Designing a minibinder against HPr

The binder covers a mostly helical patch of the phosphocarrier protein HPr from Microbacteriaceae, where exposed nonpolar side chains lie beside a serine and an arginine. Every structure and binding effect described here is computed, and nothing has been measured.

Target sequence: MTRASQTVVVVNPSGLHARPATELSRLAGSLESSVQIAARGRSVNGASVLGVMSLGIGRGDEIEVTCDGPTADIDLDTLITAVESGLGESLS

Starting binder, 84 residues: DKELILRLINVFGPDGKIDPEKEKAFMKEFKESKIDEEDKDESIFVLEQILKELDNNEEYKKYDKKVVKKFKKLTRLLIKRLKQ

A model of the two together, with the target as the first chain:
């Protein structure tokens, strides 16, 4: 079992509100790895919309993404890229 | 609208207990607020995903069933308002 972890800054203007939180949880749930999202000493299941939104992540907040599974490195890169790209939300 | 959903989510504490002050604040805002029609369909979708998650995700089976039931009731109340 492989574990990979990286921090990333949330760029969404309103943070991980309903729309980007849903996309993050959908993406995390579609991956082979189990995914944890952590901020300020709390950690939640990344595939949980309720969990992700409960972290109260705003614009510019840093989150730690952890993937655990045989493809953890690839899955982590997928998630980091998605977060940096705004999770389907326009950033301009 | 966005604040109302976040206020609802904050009612359900990380330890599986409903915070009475946050529940009171949610109910006050729910009764007083006008629903912003922008993003209503997405708001309903997210709230329905939360209901499915509470039923299907084993993570929530360890919490007090009365607490989970109450939170689901509040969630359904908001969904009903948004569909009007």
């Amino acid at each position: 079992m492989t574990r990979a972890s990286q921090t990333v800054v949330v760029v969404n203007p309103s943070g991980l509100h309903a729309r980007p939180a849903t996309e993050l949880s959908r993406l995390a749930g579609s991956l082979e790895s189990s995914v944890q999202i952590a901020a300020r000493g709390r950690s939640v299941n990344g595939a949980s919309v309720l969990g992700v939104m409960s972290l109260g992540i705003g614009r510019g907040d840093e989150i730690e993404v952890t993937c655990d599974g045989p493809t953890a490195d690839i899955d982590l890169d997928t998630l980091i890229t998605a977060v940096e790209s705004g999770l389907g939300e326009s950033l301009s | 609208d966005k604040e109302l959903i976040l206020r609802l989510i904050n009612v359900f504490g990380p330890d599986g207990k409903i915070d009475p002050e946050k529940e009171k604040a949610f109910m006050k805002e729910f009764k007083e607020s006008k629903i912003d029609e922008e993003d209503k369909d997405e708001s309903i979708f997210v709230l329905e995903q939360i209901l499915k998650e509470l039923d299907n995700n084993e993570e929530y089976k360890k919490y007090d069933k009365k607490v989970v039931k109450k939170f689901k009731k509040l969630t359904r109340l908001l969904i009903k308002r948004l569909k009007q």

The target's helices contribute A18, R19, T22, V49, L50, M53 and S54, and a loop supplies S48. Substitutions are always in the binder. Each mutant is built on and compared with the working design, the best one so far.

Q: What do I9H and V46Q do?

A: They are predicted to impair binding severely. Binder I9, in helix 1, lies against target L50, M53 and S54, while binder V46, in helix 3, meets target A18. The mutant cannot be placed reliably. Both substitutions bring polar groups to largely nonpolar contacts, so either could be responsible.

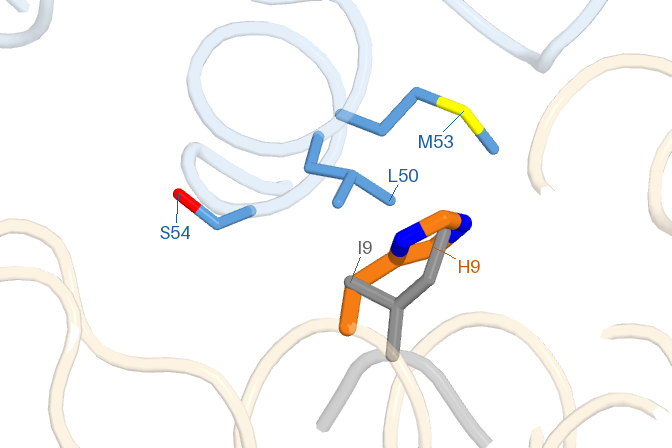
I9H beside target L50, M53 and S54, with the old side chain gray, the new one orange and target residues blue. Only one of the repeated predictions is pictured each time, with dashes for its possible hydrogen bonds; some don't hold up in repeat predictions, and the text doesn't count them.

Q: How does I9A fare with E53Q?

A: Predicted binding is greatly impaired. Binder E53, in helix 3, hydrogen-bonds to target S48 and the backbone of target V49. Glutamine removes its charge, and alanine removes most of binder I9's nonpolar bulk. No dependable pose remains, and the two effects cannot be separated.

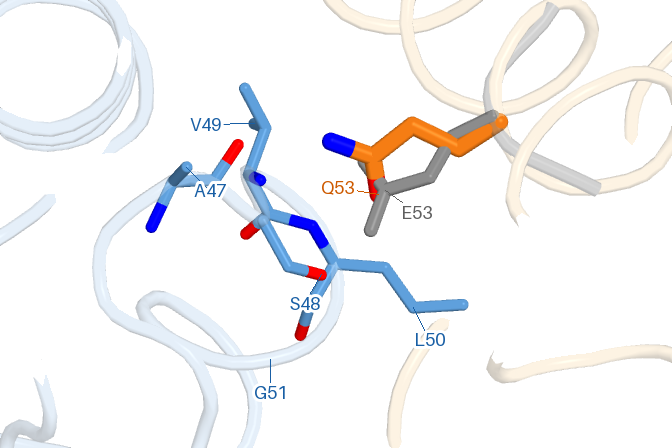
E53Q overlaid on the earlier pose, near target S48, V49 and L50.

Q: What happens with I5K and L6A?

A: This pair is predicted to impair binding sharply. Both original helix 1 residues only graze target M53, yet the mutant's placement becomes uncertain. Such light contacts do not explain the loss, although these side chains may also support the binder's fold.

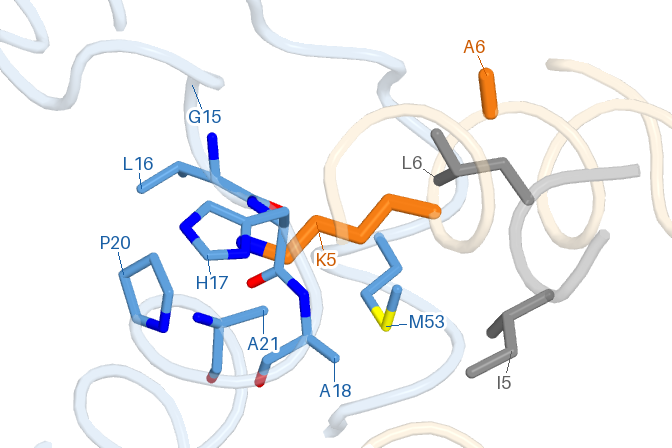
I5K and L6A overlaid on the earlier pose, near target H17, A18 and M53.

Q: What follows from E42D and E59M?

A: They are predicted to improve binding, and both enter the working design. In helix 3, binder D42 keeps the salt bridge to target R19 with a shorter side chain. Binder M59, in a loop, gives up a faint contact with target N45. Elsewhere, binder F45 gains contact with target R19, and binder I50 with target L50. The helix may sit more snugly, though neither substitution can be credited alone.

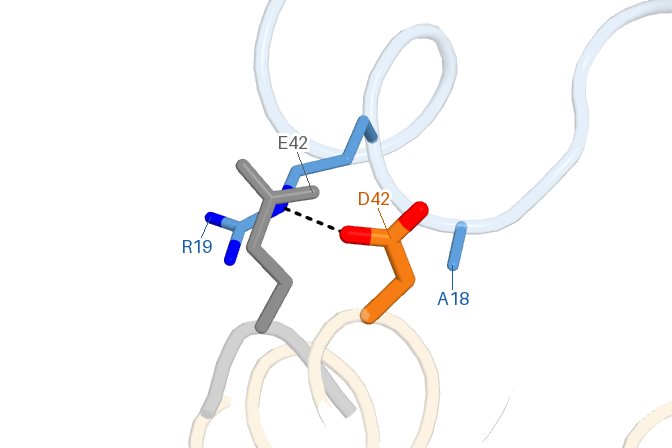
E42D beside target A18 and R19.

Q: What is the effect of F12Y with E53L?

A: A large impairment of binding is predicted, with no trustworthy pose. Binder F12, in a loop, rests against target L50, and tyrosine adds a hydroxyl there. Leucine cannot make binder E53's hydrogen bonds, which in the working design reach target S48 and the backbone of target V49 and L50.

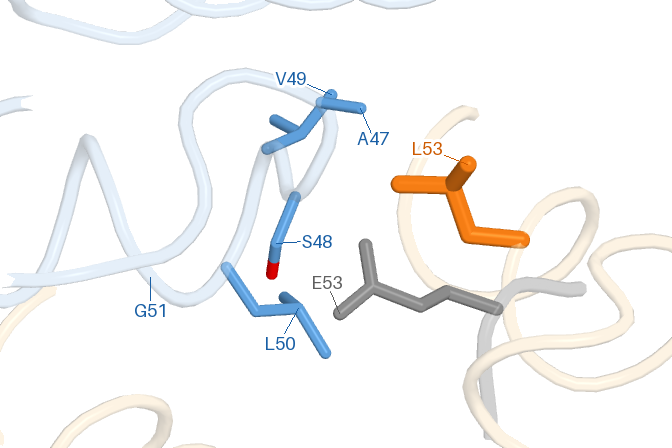
E53L near target S48, V49 and L50.

Q: What about E3N and F71Q?

A: The model predicts that they impair binding. Binder position 3 has no lasting hold on the target before or after. Binder F71, in helix 4, touches target L50, whereas glutamine does not. Losing that aromatic contact is the likelier cause.

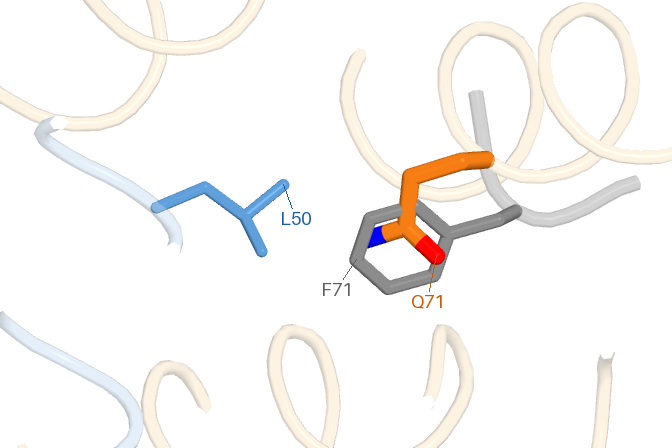
F71Q beside target L50.

Q: And if F71Q is paired with Y60L?

A: Binding is predicted to be heavily impaired. Binder Y60, in a loop, also leans on target L50, so two rings leave that leucine together, and the pose becomes unreliable. The previous mutant kept a pose with F71Q, which suggests that the tyrosine matters in its own right.

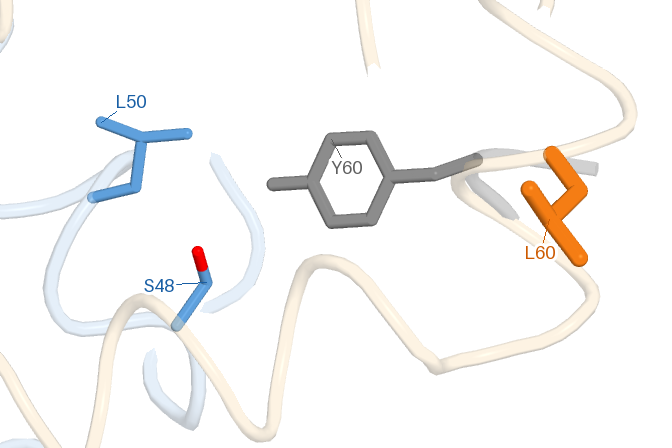
Y60L near target S48 and L50.

Q: What do N10Q and L54Q bring?

A: They are predicted to impair binding strongly. Binder position 10, in helix 1, loses a marginal contact with target S54. Binder position 54, in helix 3, skims target L50 as either residue. These small differences do not account for the result, though glutamine may suit the nonpolar surroundings poorly.

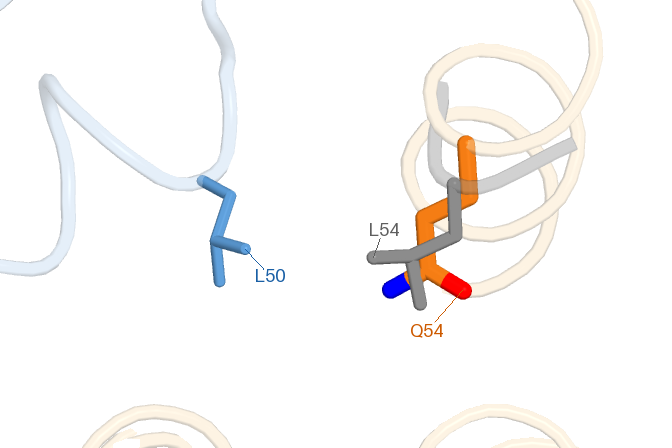
L54Q beside target L50.

Q: How does the binder respond to E3L and F71D?

A: Its predicted binding is severely impaired, and it has no clear placement. Binder E3 had no persistent target contact to lose. Aspartate replaces binder F71's ring with a charge near target L50, where it would be costly to bury, so F71D is the stronger suspect.

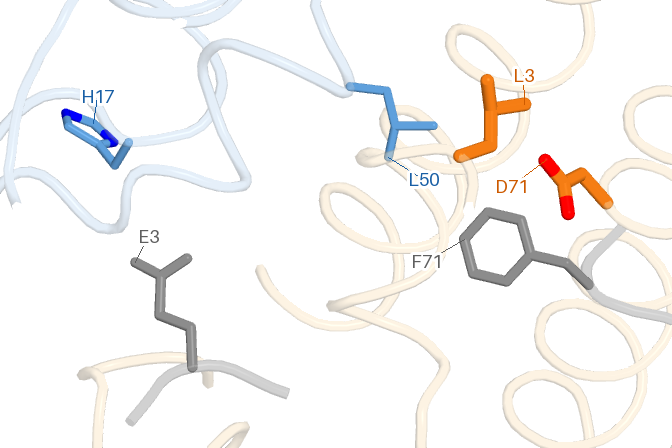
F71D and E3L overlaid on the earlier pose, with target H17 and L50.

Q: What comes of Q49F and E53A?

A: Together they are predicted to impair binding greatly. Binder Q49, in helix 3, only brushes target T22 and V49, and phenylalanine might crowd that spot. Alanine removes the group through which binder E53 bonds to target S48 and the adjoining backbone. Either could explain why no convincing pose emerges.

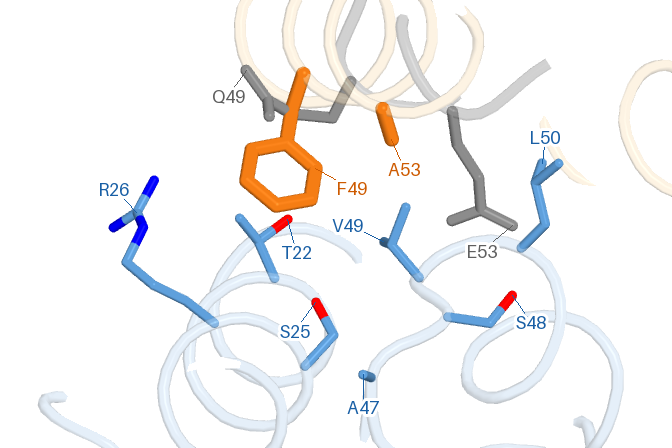
E53A and Q49F near target T22, S48, V49 and L50.

Q: What if I9A is combined with E53R?

A: The prediction is for sharply impaired binding, without a settled pose. Arginine donates hydrogen bonds, so it is a poor substitute for a glutamate that accepts them from the target backbone. Shrinking binder I9 also removes cover from target L50 and M53, so the cause may be shared.

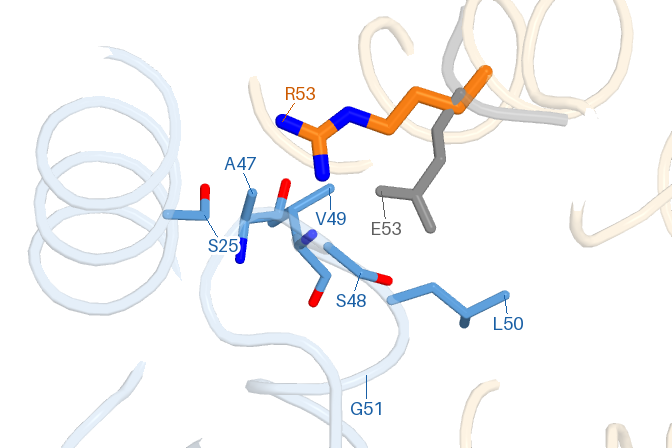
E53R overlaid on the earlier pose, near target S48, V49 and L50.

Q: Where do I5N and D42E lead?

A: They are predicted to impair binding by a wide margin, leaving the pose in doubt. Glutamate at binder position 42 already formed a salt bridge to target R19 in the starting design. That points tentatively to I5N, which puts a polar group in place of the isoleucine near target M53.

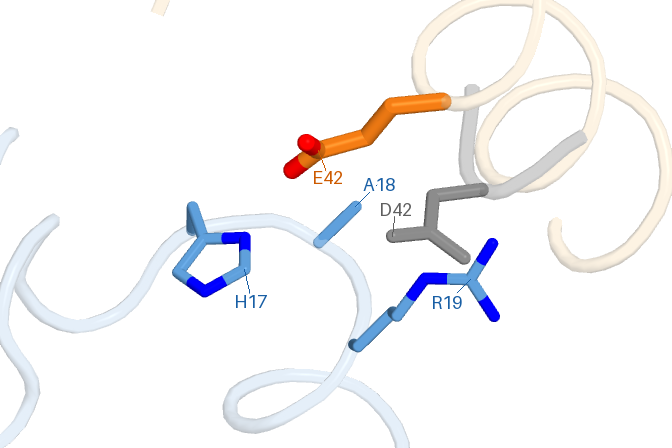
D42E near target H17, A18 and R19.

Q: How do I50Y and L54E perform?

A: They bring a steep impairment in predicted binding. In helix 3, binder I50 sits against target L50, and binder L54 lies just within reach of it. A bulky ring and a charge may both fit badly around this leucine, but the mutant gives no reliable structure to check.

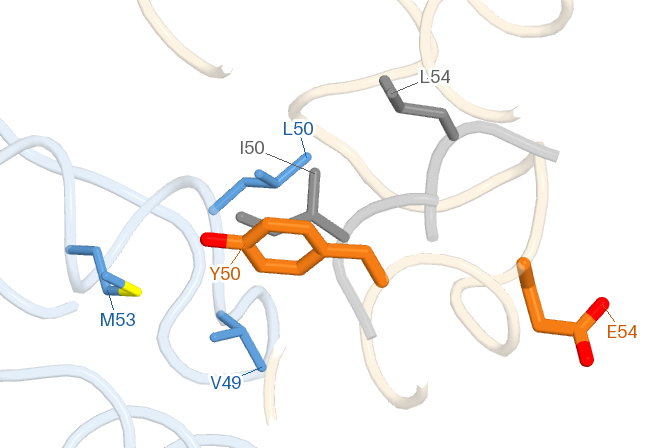
I50Y and L54E near target V49, L50 and M53.

Q: What results from D42W and E53L?

A: Binding is predicted to be drastically impaired, with no credible placement. Tryptophan cannot form binder D42's salt bridge to target R19, and leucine cannot hydrogen-bond to target S48 or the nearby backbone. Both acidic anchors disappear at once.

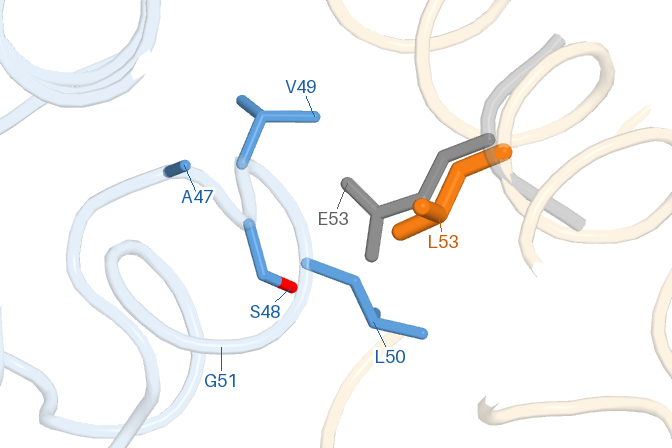
E53L overlaid on the earlier pose, near target S48, V49 and L50.

Q: What changes with L6D and F45L?

A: The pair is predicted to impair binding. The pose shifts, and binder D6, formerly a leucine grazing target M53, hydrogen-bonds to target H17 and the backbone of target A18. Binder E3 and S43 form polar links to target R19. However, binder position 45 lets go of target R19 and T22, binder I9 of target L50 and S54, and binder V46 of target A18. The new bonds apparently fail to repay the lost packing.

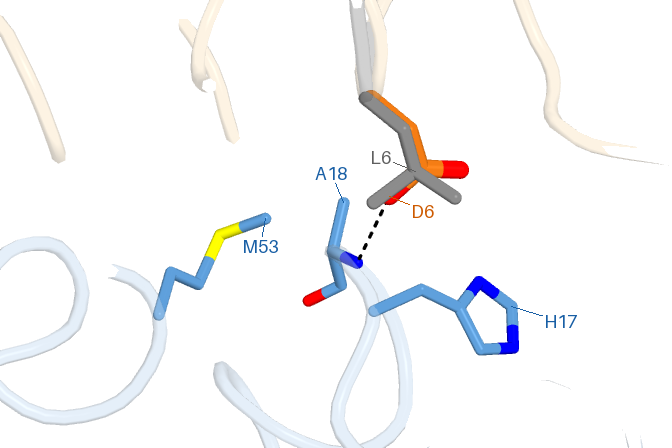
L6D with the old binder overlaid on the new pose, near target H17, A18 and M53.

Q: What does V46A do by itself?

A: It is predicted to improve binding and joins the working design. Alanine still touches target A18, while binder I5 now engages target M53 and binder I50 reaches target V49. The smaller side chain probably lets these surfaces settle closer. The gain comes even though target R19 loses its salt bridge to binder D42 and its contact with binder F45.

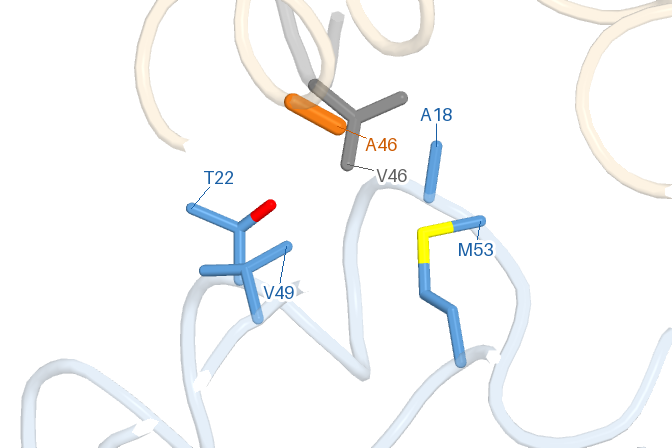
V46A among target A18, T22, V49 and M53.

Q: What is the outcome of S43D and Q49I?

A: Predicted binding improves, so both are carried forward. Binder position 43, in helix 3, stays at the fringe of target A18. Binder I49 fits against target V49, which glutamine only brushed. Binder M59 also meets target N45, and binder Y60 regains a hydrogen bond to target S48. The new nonpolar pairing is a plausible cause, though it is not tested alone.

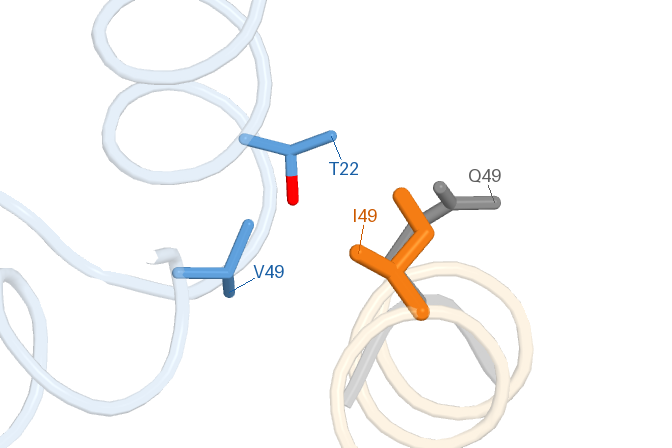
Q49I beside target T22 and V49.

Q: How do F12L and E32K compare with the working design?

A: They are predicted to improve binding, and both are kept. Binder L12 touches target L50 more lightly than phenylalanine did, and binder loop position 32 makes no sustained target contact with either charge. The contacts do not explain this gain.

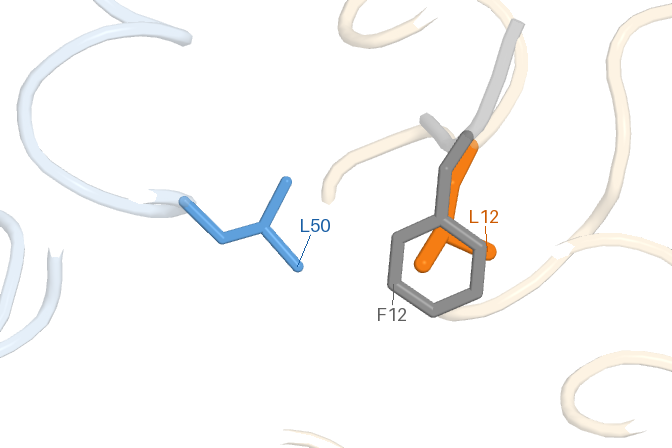
F12L beside target L50.

Q: What does E53D do by itself?

A: It is predicted to impair binding severely. Aspartate keeps contact with target V49 and the hydrogen bond to its backbone, but loses the bonds to target S48 and the backbone of target L50. Binder I5 also releases target M53. The charge is unchanged, so glutamate's extra reach appears to be essential.

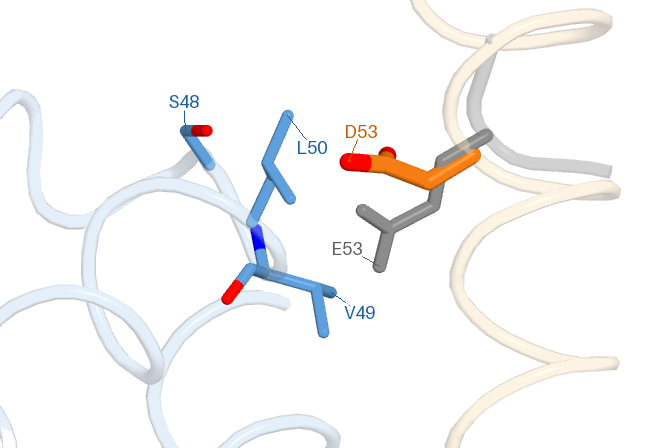
E53D with the old binder overlaid on the new pose, near target S48, V49 and L50.

The best design overall carries F12L, E32K, E42D, S43D, V46A, Q49I and E59M. It is predicted to bind far better than the starting design. Its confidently modelled interface includes the salt bridge from binder D42 to target R19 again, and a contact between binder P14 and target R42.

Final binder: DKELILRLINVLGPDGKIDPEKEKAFMKEFKKSKIDEEDKDDDIFALEIILKELDNNEMYKKYDKKVVKKFKKLTRLLIKRLKQ

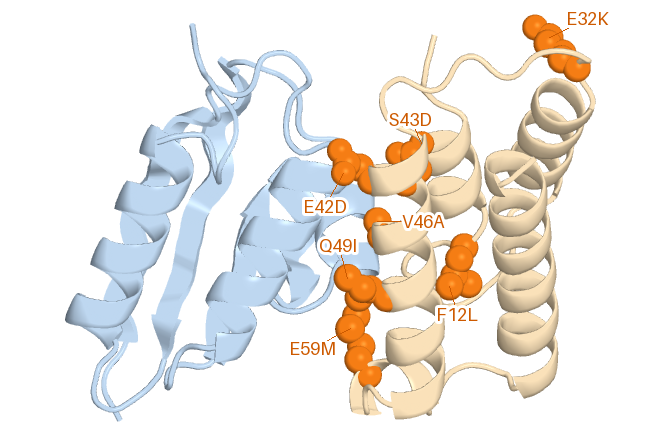
The final complex, with the target pale blue, the binder pale orange and side chains that differ from the start as orange spheres.

The predictions favor a binder that surrounds target V49, L50 and M53 with nonpolar side chains. Isoleucines at binder positions 5, 9, 49 and 50 do much of this, with rings at Y60 and F71 beside target L50. They also favor a small alanine at binder position 46 against target A18, and retaining binder F45 against target T22.

Among polar contacts, the clearest preference is for glutamate at binder position 53, long enough to reach target S48 and the backbone of target V49 and L50. An acid at binder position 42 suits target R19, although one improvement comes without that salt bridge. The predictions argue against shortening or replacing binder E53, placing polar or charged groups around target L50 and M53, and trading nonpolar packing for peripheral hydrogen bonds. Most substitutions are tested in pairs, so the evidence is firmest for binder positions 46 and 53.